Researcher: The target is GmhB, a heptose bisphosphate phosphatase from Nostocales: MKSLEDAIAEQQYTLELIPQLEAVYFCPDMKGLVVYRVTRNDAVKLADHTPDGEFLEEKFRYRKPGAGMIFRASIDFDIDLTKSWMIGDRDEDEKAAKAAGVNFMPAEIWHMRFTPGMYEIRQATQSQLEFLEGINLN

The starting nanobody is: QVQLVESGGGLVQAGGSLRLSCAASGFIVRKQLMYWYRQAPGKEREWVAAIFGGPYPAEYADSVKGRFTISRDNAKNTVYLQMNSLKPEDTAVYYCYVYDNGKYWGQGTQVTVSA

Folding the sequences together gives this model.
Amino acid sequence: MKSLEDAIAEQQYTLELIPQLEAVYFCPDMKGLVVYRVTRNDAVKLADHTPDGEFLEEKFRYRKPGAGMIFRASIDFDIDLTKSWMIGDRDEDEKAAKAAGVNFMPAEIWHMRFTPGMYEIRQATQSQLEFLEGINLN
Amino acid sequence: QVQLVESGGGLVQAGGSLRLSCAASGFIVRKQLMYWYRQAPGKEREWVAAIFGGPYPAEYADSVKGRFTISRDNAKNTVYLQMNSLKPEDTAVYYCYVYDNGKYWGQGTQVTVSA
Repeated sequence: MKSLEDAIAEQQYTLELIPQLEAVYFCPDMKGLVVYRVTRNDAVKLADHTPDGEFLEEKFRYRKPGAGMIFRASIDFDIDLTKSWMIGDRDEDEKAAKAAGVNFMPAEIWHMRFTPGMYEIRQATQSQLEFLEGINLN
Repeated sequence: QVQLVESGGGLVQAGGSLRLSCAASGFIVRKQLMYWYRQAPGKEREWVAAIFGGPYPAEYADSVKGRFTISRDNAKNTVYLQMNSLKPEDTAVYYCYVYDNGKYWGQGTQVTVSA
């Protein structure tokens, strides 16, 4: 099992490789009660509900399908979740997005954004198509 | 240092209303997930409501949805729980909770709802 320090260093390396990322959030515990935020400058434990937080509803848990990480990010960066998108490839990603009220984009459709017509074949929703059209105009 | 102080509890007849306050110091309420929990005698603490930063709606346990409203006053650094249509089952000690570089619970405020 990776140490906490190893996990933090791995995420800081990811941030160095991808300048467009602002932060990485991760949950090191199986119950979804703990969350860390990593930036290029620091790593901070943002929440720890163990053990008393066993009352925390699944929606607020930091493991998907809980939306806890999404809520923490929205607080930290003043994000309007109704105008934001989450990209994911798993069922629990979409469930977390729904629980948070953020728009969801399947990773498969996101990866096809430069291949005209393919996302119509994949049953993309109208809102997904409109978002993709908007980012291509800018 | 972080401190949470609840107030506003008391004795009320069924169907009545109470407003609880959680005055916070040592952190900024707008920047945190703030929670109300309650504990009835002989039972485990249970979640009641949560309020997030930004313009996002508050969340409620099913047992209180439609009757309780959580809100905050950022200028006073205070979170509120407005409790309407109270039932004897709402009788409990009510606590506010936050994690801010440590776990913090208030002392609690007793709410007693008589038939």

How does it sit?

Modeller: Every structure and binding effect here is predicted, not measured. Numbering is sequential along each chain. The binder's Trp47, Ala50, Phe52 and Glu59 gather around target Phe60, while its framework residues Tyr37, Glu44 and Arg45 meet target Phe55. CDR3 lies along the target strand from Lys45 to Asp48. Binder Arg30 and Glu59 form salt bridges with target Asp78 and Lys59, respectively. This design is our first template.

Researcher: What does Lys31Ala+Leu33Asp+Lys103Thr do?

Modeller: In CDR1, Lys31 grazes target Ile75 and Leu33 rests on target Arg72. In CDR3, Lys103 meets target Asp48 and hydrogen-bonds to the Thr50 backbone. The round is predicted to be strongly deleterious. No reliable pose emerges, so burying a charge at 33 and losing lysine's reach at 103 are only possible causes.

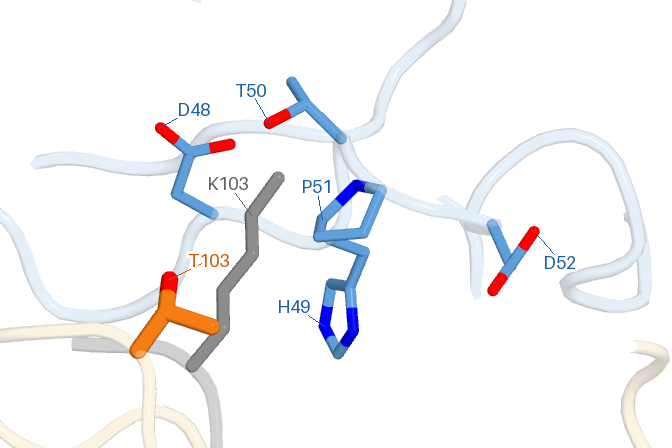
Lys103Thr is shown near target Asp48, His49 and Thr50, with the old side chain gray, the new one orange and target residues blue. In every panel, a dashed line is a polar contact in that particular model; the text goes by what most predictions agree on, which may be fewer bonds.

Researcher: And Phe52Pro+Tyr97Phe+Tyr99Trp?

Modeller: Phe52 touches target Phe60 and Phe71, Tyr97 brushes target Asp48 and His49, and Tyr99 lines the target strand. This combination is predicted to be deleterious, and its placement is uncertain. Proline may distort CDR2, but the edits cannot be separated.

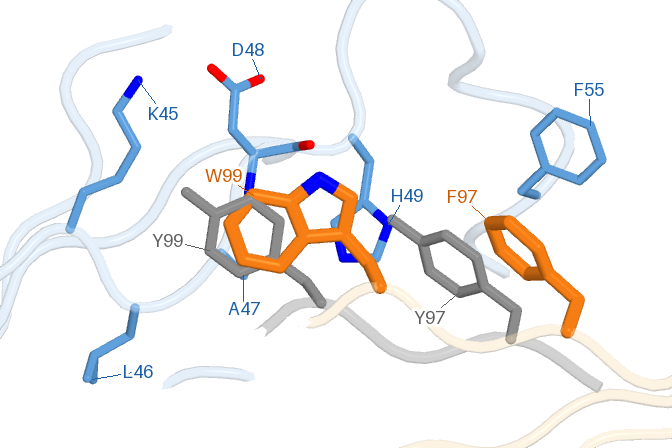
Tyr99Trp and Tyr97Phe appear beside target Lys45 through His49 and Phe55.

Researcher: What about Phe52Ile alone?

Modeller: Replacing the ring that meets target Phe60 and Phe71 is predicted to be neutral, so the template stays. Isoleucine touches both residues too, suggesting that an aliphatic side chain can serve here.

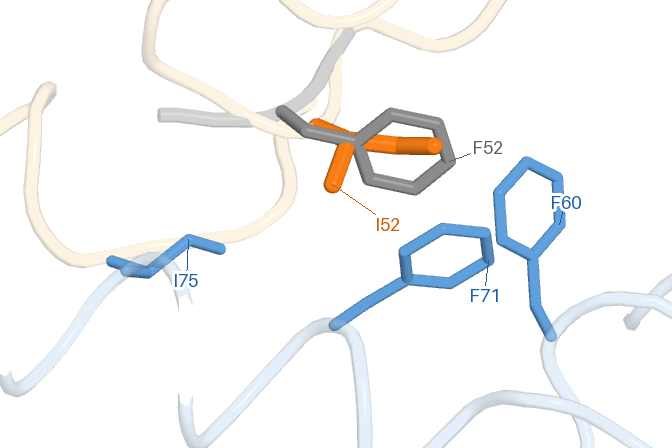
Phe52Ile is shown with target Phe60, Phe71 and Ile75.

Researcher: How does Leu33Phe+Tyr56Asp+Tyr97Leu fare?

Modeller: Leu33 contacts target Arg72, and Tyr97 skims target Asp48 and His49. Tyr56, in CDR2, lies against target Ser74 and Leu81 and hydrogen-bonds to the Ile79 backbone. The predicted effect is deleterious, with no dependable pose to explain it.

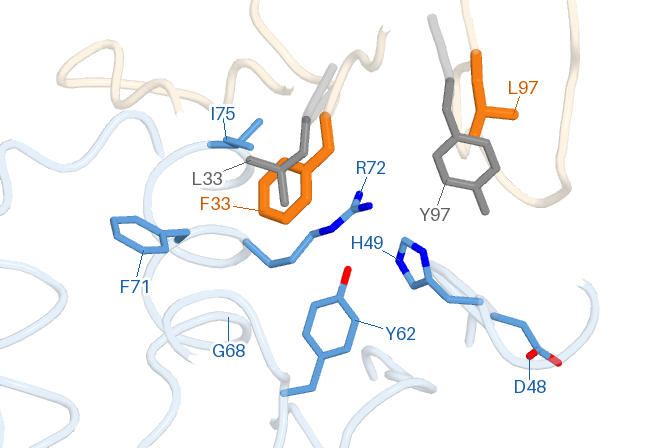
Leu33Phe and Tyr97Leu appear with target His49, Phe71 and Arg72.

Researcher: And Phe52Ile+Ala58Thr+Asn101Gly?

Modeller: Of these, only Phe52 has steady partners, target Phe60 and Phe71. The round is predicted to be neutral and is not kept. Ile52 retains both partners, while Thr58 and Gly101 find none. Binder Pro57 gains target Phe71 as binder Glu59 loses its packing against target Lys59, perhaps an even trade.

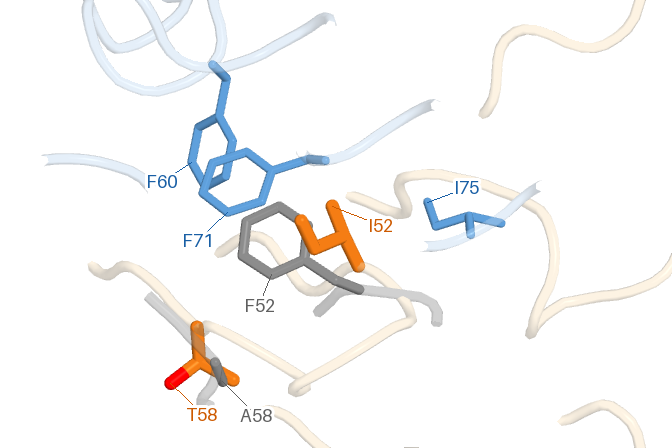
Phe52Ile and Ala58Thr are drawn with target Phe60, Phe71 and Ile75.

Researcher: What happens with Leu33Met+Tyr56Leu+Tyr99Arg?

Modeller: On the target, Leu33 meets Arg72, Tyr56 meets Ser74, Ile79 and Leu81, and Tyr99 follows the strand. Changing them together is predicted to be deleterious. The binding geometry is unresolved, though removing two contacting tyrosines could plausibly cost packing.

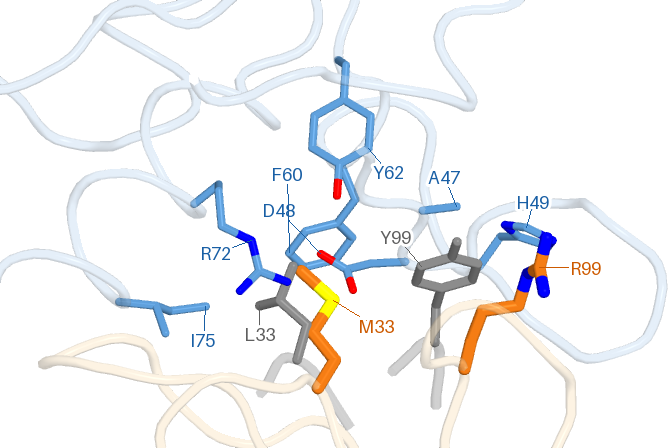
Tyr99Arg and Leu33Met appear with target Asp48, Phe60 and Arg72.

Researcher: And Lys31Phe+Tyr35Asn+Ala50Trp?

Modeller: Lys31 lightly touches target Ile75, Tyr35 contacts target His49 and Leu56, and Ala50 sits against target Phe60. A strongly deleterious effect is predicted, without a trustworthy pose. Tryptophan may be too large for alanine's place, and asparagine too small for tyrosine's.

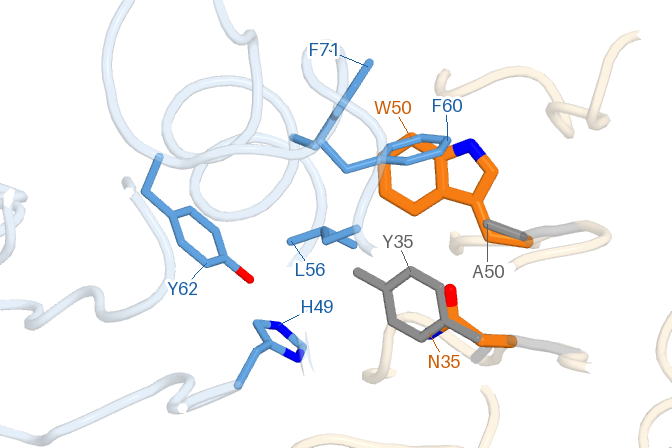
Ala50Trp and Tyr35Asn are laid onto the template's pose near target His49, Leu56 and Phe60.

Researcher: What of Gln32Arg+Tyr56Gln+Tyr97Leu?

Modeller: Gln32, in CDR1, hydrogen-bonds to target Arg72. Tyr56 touches target Ser74, Ile79 and Leu81, and Tyr97 grazes target Asp48 and His49. This round is predicted to be strongly deleterious. No clear pose results, but an arginine facing target Arg72 might be repelled.

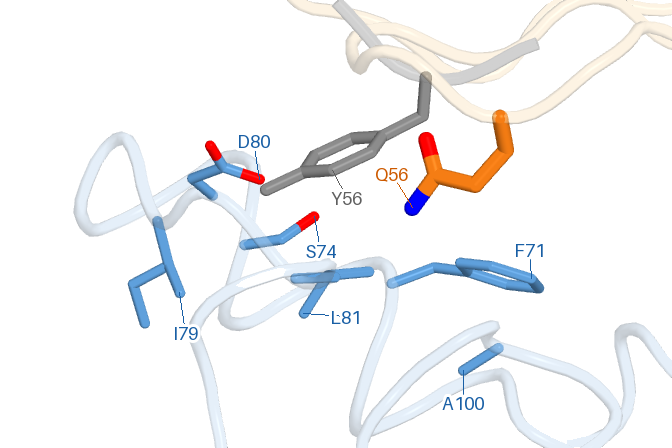
Tyr56Gln is shown near target Ser74, Ile79 and Leu81.

Researcher: And Phe52Leu by itself?

Modeller: This edit at the contact with target Phe60 and Phe71 is predicted to be neutral, leaving the template unchanged. Leucine keeps both and also reaches target Ile75. As with isoleucine, hydrophobic contact seems sufficient without a ring.

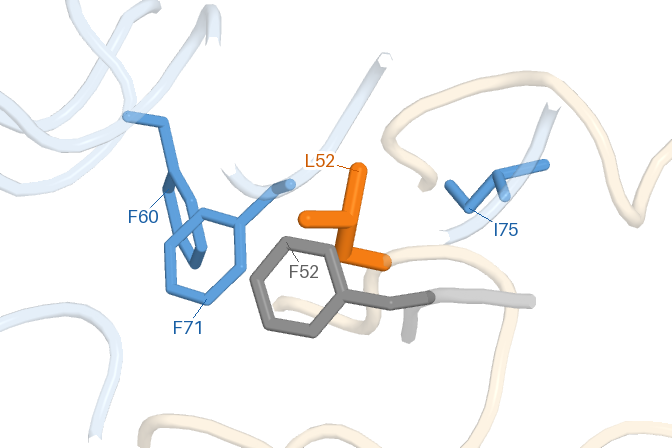
Phe52Leu appears among target Phe60, Phe71 and Ile75.

Researcher: How about Leu33Ile+Phe52Val+Pro55Arg?

Modeller: Leu33 rests on target Arg72 and Phe52 on target Phe60 and Phe71, while Pro55, in CDR2, has no stable partner. The combination is predicted to be strongly beneficial and becomes the template. Ile33 now meets target Phe60 and Ile75, and Val52 meets target Phe71 and Ile75. Arg55 forms a salt bridge with target Asp78 and touches Asp80. Binder Tyr35 also gains target Phe60, and binder Lys103 hydrogen-bonds to the backbone of target His49. The branched side chains may fit the hydrophobic patch while arginine complements its acidic edge, but no single edit can take the credit.

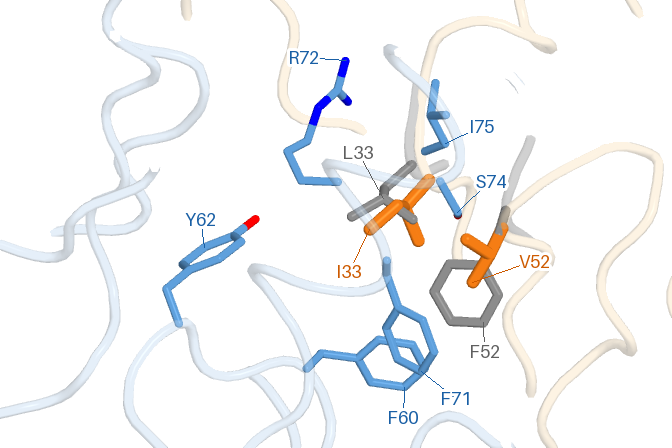
Phe52Val and Leu33Ile are shown with target Phe60, Phe71, Arg72 and Ile75.

Researcher: What does Tyr99Leu do?

Modeller: In this template, Tyr99 covers target Leu46, Ala47 and Asp48. The edit is predicted to be strongly deleterious. Leucine touches target Ala47 and His49 instead. Although binder Arg45 gains target Phe55, binder Tyr97 loses it, Ile33 leaves target Phe60, and Arg55 loses its salt bridge. The broad tyrosine ring probably helps position the whole binder.

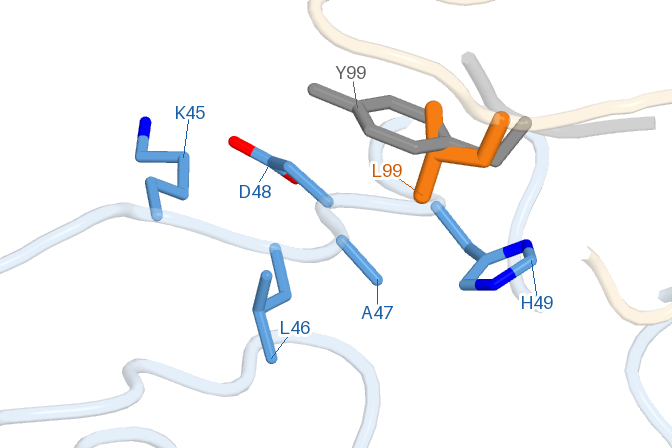
Tyr99Leu is drawn beside target Lys45 through His49.

Researcher: And Gln32Glu+Ala58Thr+Asn101Arg?

Modeller: Gln32 hydrogen-bonds to target Arg72, while Ala58 in CDR2 and Asn101 in CDR3 make no lasting contact. The round is predicted to be beneficial, and all three edits enter the template. Glu32 forms a salt bridge with target Arg72, whereas Thr58 and Arg101 remain unengaged. Binder Ile33 loses target Phe60, and binder Tyr56 loses target Leu81. The new charge pair is a plausible explanation, though it is not isolated.

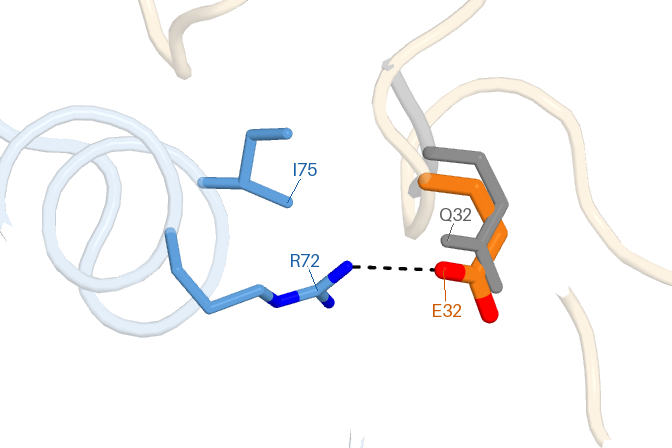
Gln32Glu appears with target Arg72 and Ile75.

Researcher: What about Ile28Ala?

Modeller: Ile28, in CDR1, has no steady hold on the target. Shortening it is predicted to be neutral, and the template stays. Alanine has no partner either. The salt bridge from binder Arg30 to target Asp78 disappears, suggesting that it is dispensable here.

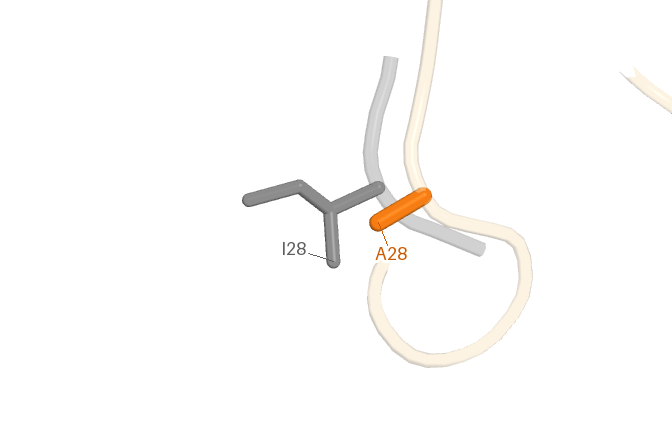
Ile28Ala is shown with no target residue close enough to draw.

Researcher: And Met34Ile?

Modeller: Met34 is another CDR1 residue without a consistent target contact. The prediction is neutral, so the edit is not carried forward. Isoleucine makes none either. Small shifts elsewhere may cancel out: binder Tyr56 and Pro57 gain target Ile79 and Leu81, respectively, while binder Arg55 loses target Asp80.

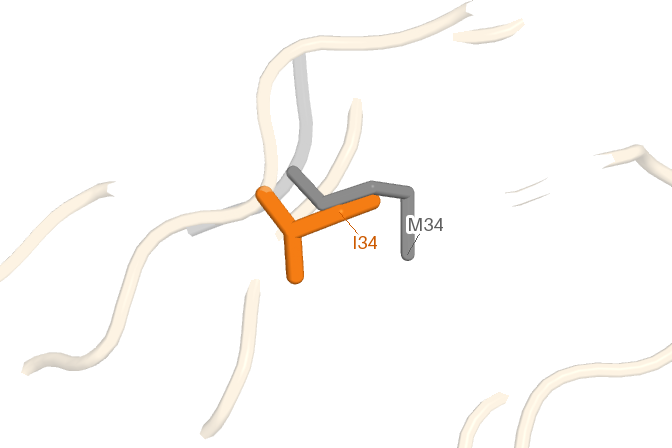
Met34Ile appears with no target residue in drawing range.

Researcher: How does Tyr35Trp+Gly53Trp+Glu59Lys fare?

Modeller: Tyr35 lies against target Leu56 and Phe60, and binder Gly53 skims target Ser74 and Ile75. Glu59 pairs with target Lys59 and touches Phe60 and Phe71. The round is predicted to be strongly deleterious. The binder docks differently, with Trp35 on target His49, Gly53 and Phe55, Trp53 in the patch around target Phe60 and Phe71, and the new lysine on target Phe55. Added bulk and a reversed charge probably disfavor the earlier arrangement.

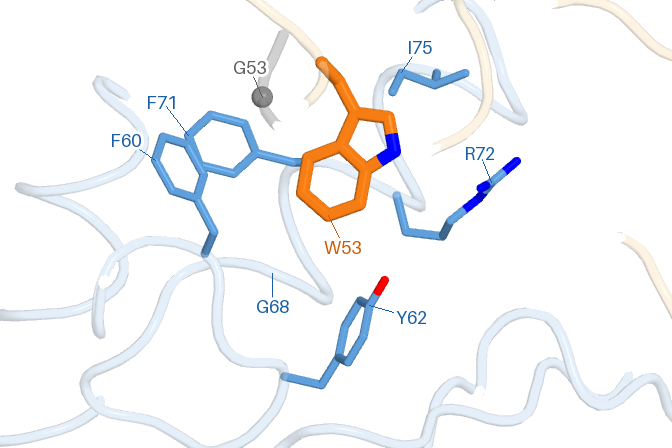
Gly53Trp is shown near target Phe60, Tyr62 and Phe71, with the template laid onto the variant's pose.

Researcher: And Tyr56Gly?

Modeller: In the current template, Tyr56 no longer has a steady target partner. Removing its side chain is predicted to be beneficial, and the edit is kept. Gly56 has no partner either, but binder Pro57 gains target Phe71, while binder Ile33 loses target Ile75. Glycine may let CDR2 settle differently, though the contacts alone do not explain the gain.

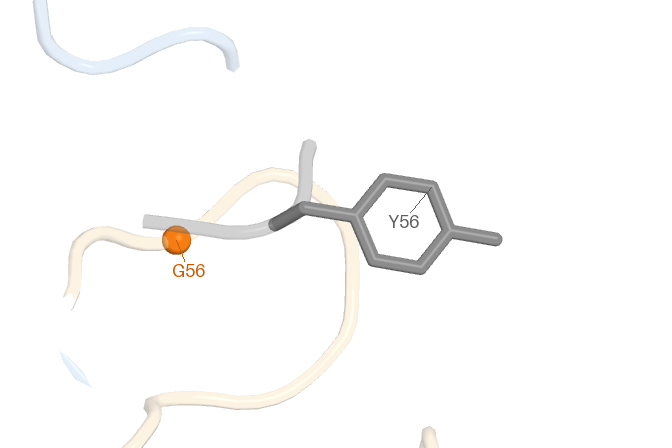
Tyr56Gly is drawn with no target residue near enough to include.

Researcher: Which design comes out best overall?

Modeller: The one carrying Gln32Glu+Leu33Ile+Phe52Val+Pro55Arg+Tyr56Gly+Ala58Thr+Asn101Arg. Together these edits are predicted to be strongly beneficial relative to the start, and the interface is confidently modelled.

Its sequence is: QVQLVESGGGLVQAGGSLRLSCAASGFIVRKEIMYWYRQAPGKEREWVAAIVGGRGPTEYADSVKGRFTISRDNAKNTVYLQMNSLKPEDTAVYYCYVYDRGKYWGQGTQVTVSA

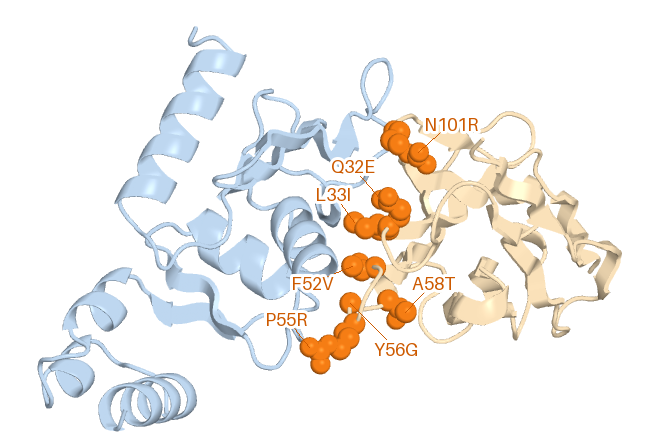
The final complex shows the target in pale blue and the binder in pale orange, with side chains that differ from the start as orange spheres.

Researcher: What does this target want from a binder?

Modeller: The predictions favor hydrophobic cover for target Phe60, Phe71 and Ile75, supplied by binder Ile33, Tyr35, Trp47, Ala50, Val52 and Pro57. Position 52 need not be aromatic. Binder Tyr37, Tyr97 and Trp105 surround target Phe55, Tyr99 lines the target strand, and Lys103 hydrogen-bonds to the adjoining loop's backbone.

Around that core, they favor complementary charges: binder Glu32 against target Arg72, Glu59 against target Lys59, and Arg55 against target Asp78. Glycine suits binder position 56, at least once the tyrosine there has lost its contacts.

The clearest thing to avoid is trading binder Tyr99 for leucine. The predictions also disfavor arginine at 32, aspartate at 33, proline at 52, lysine at 59 and tryptophan at 35, 50 or 53, although those warnings rest only on combined edits.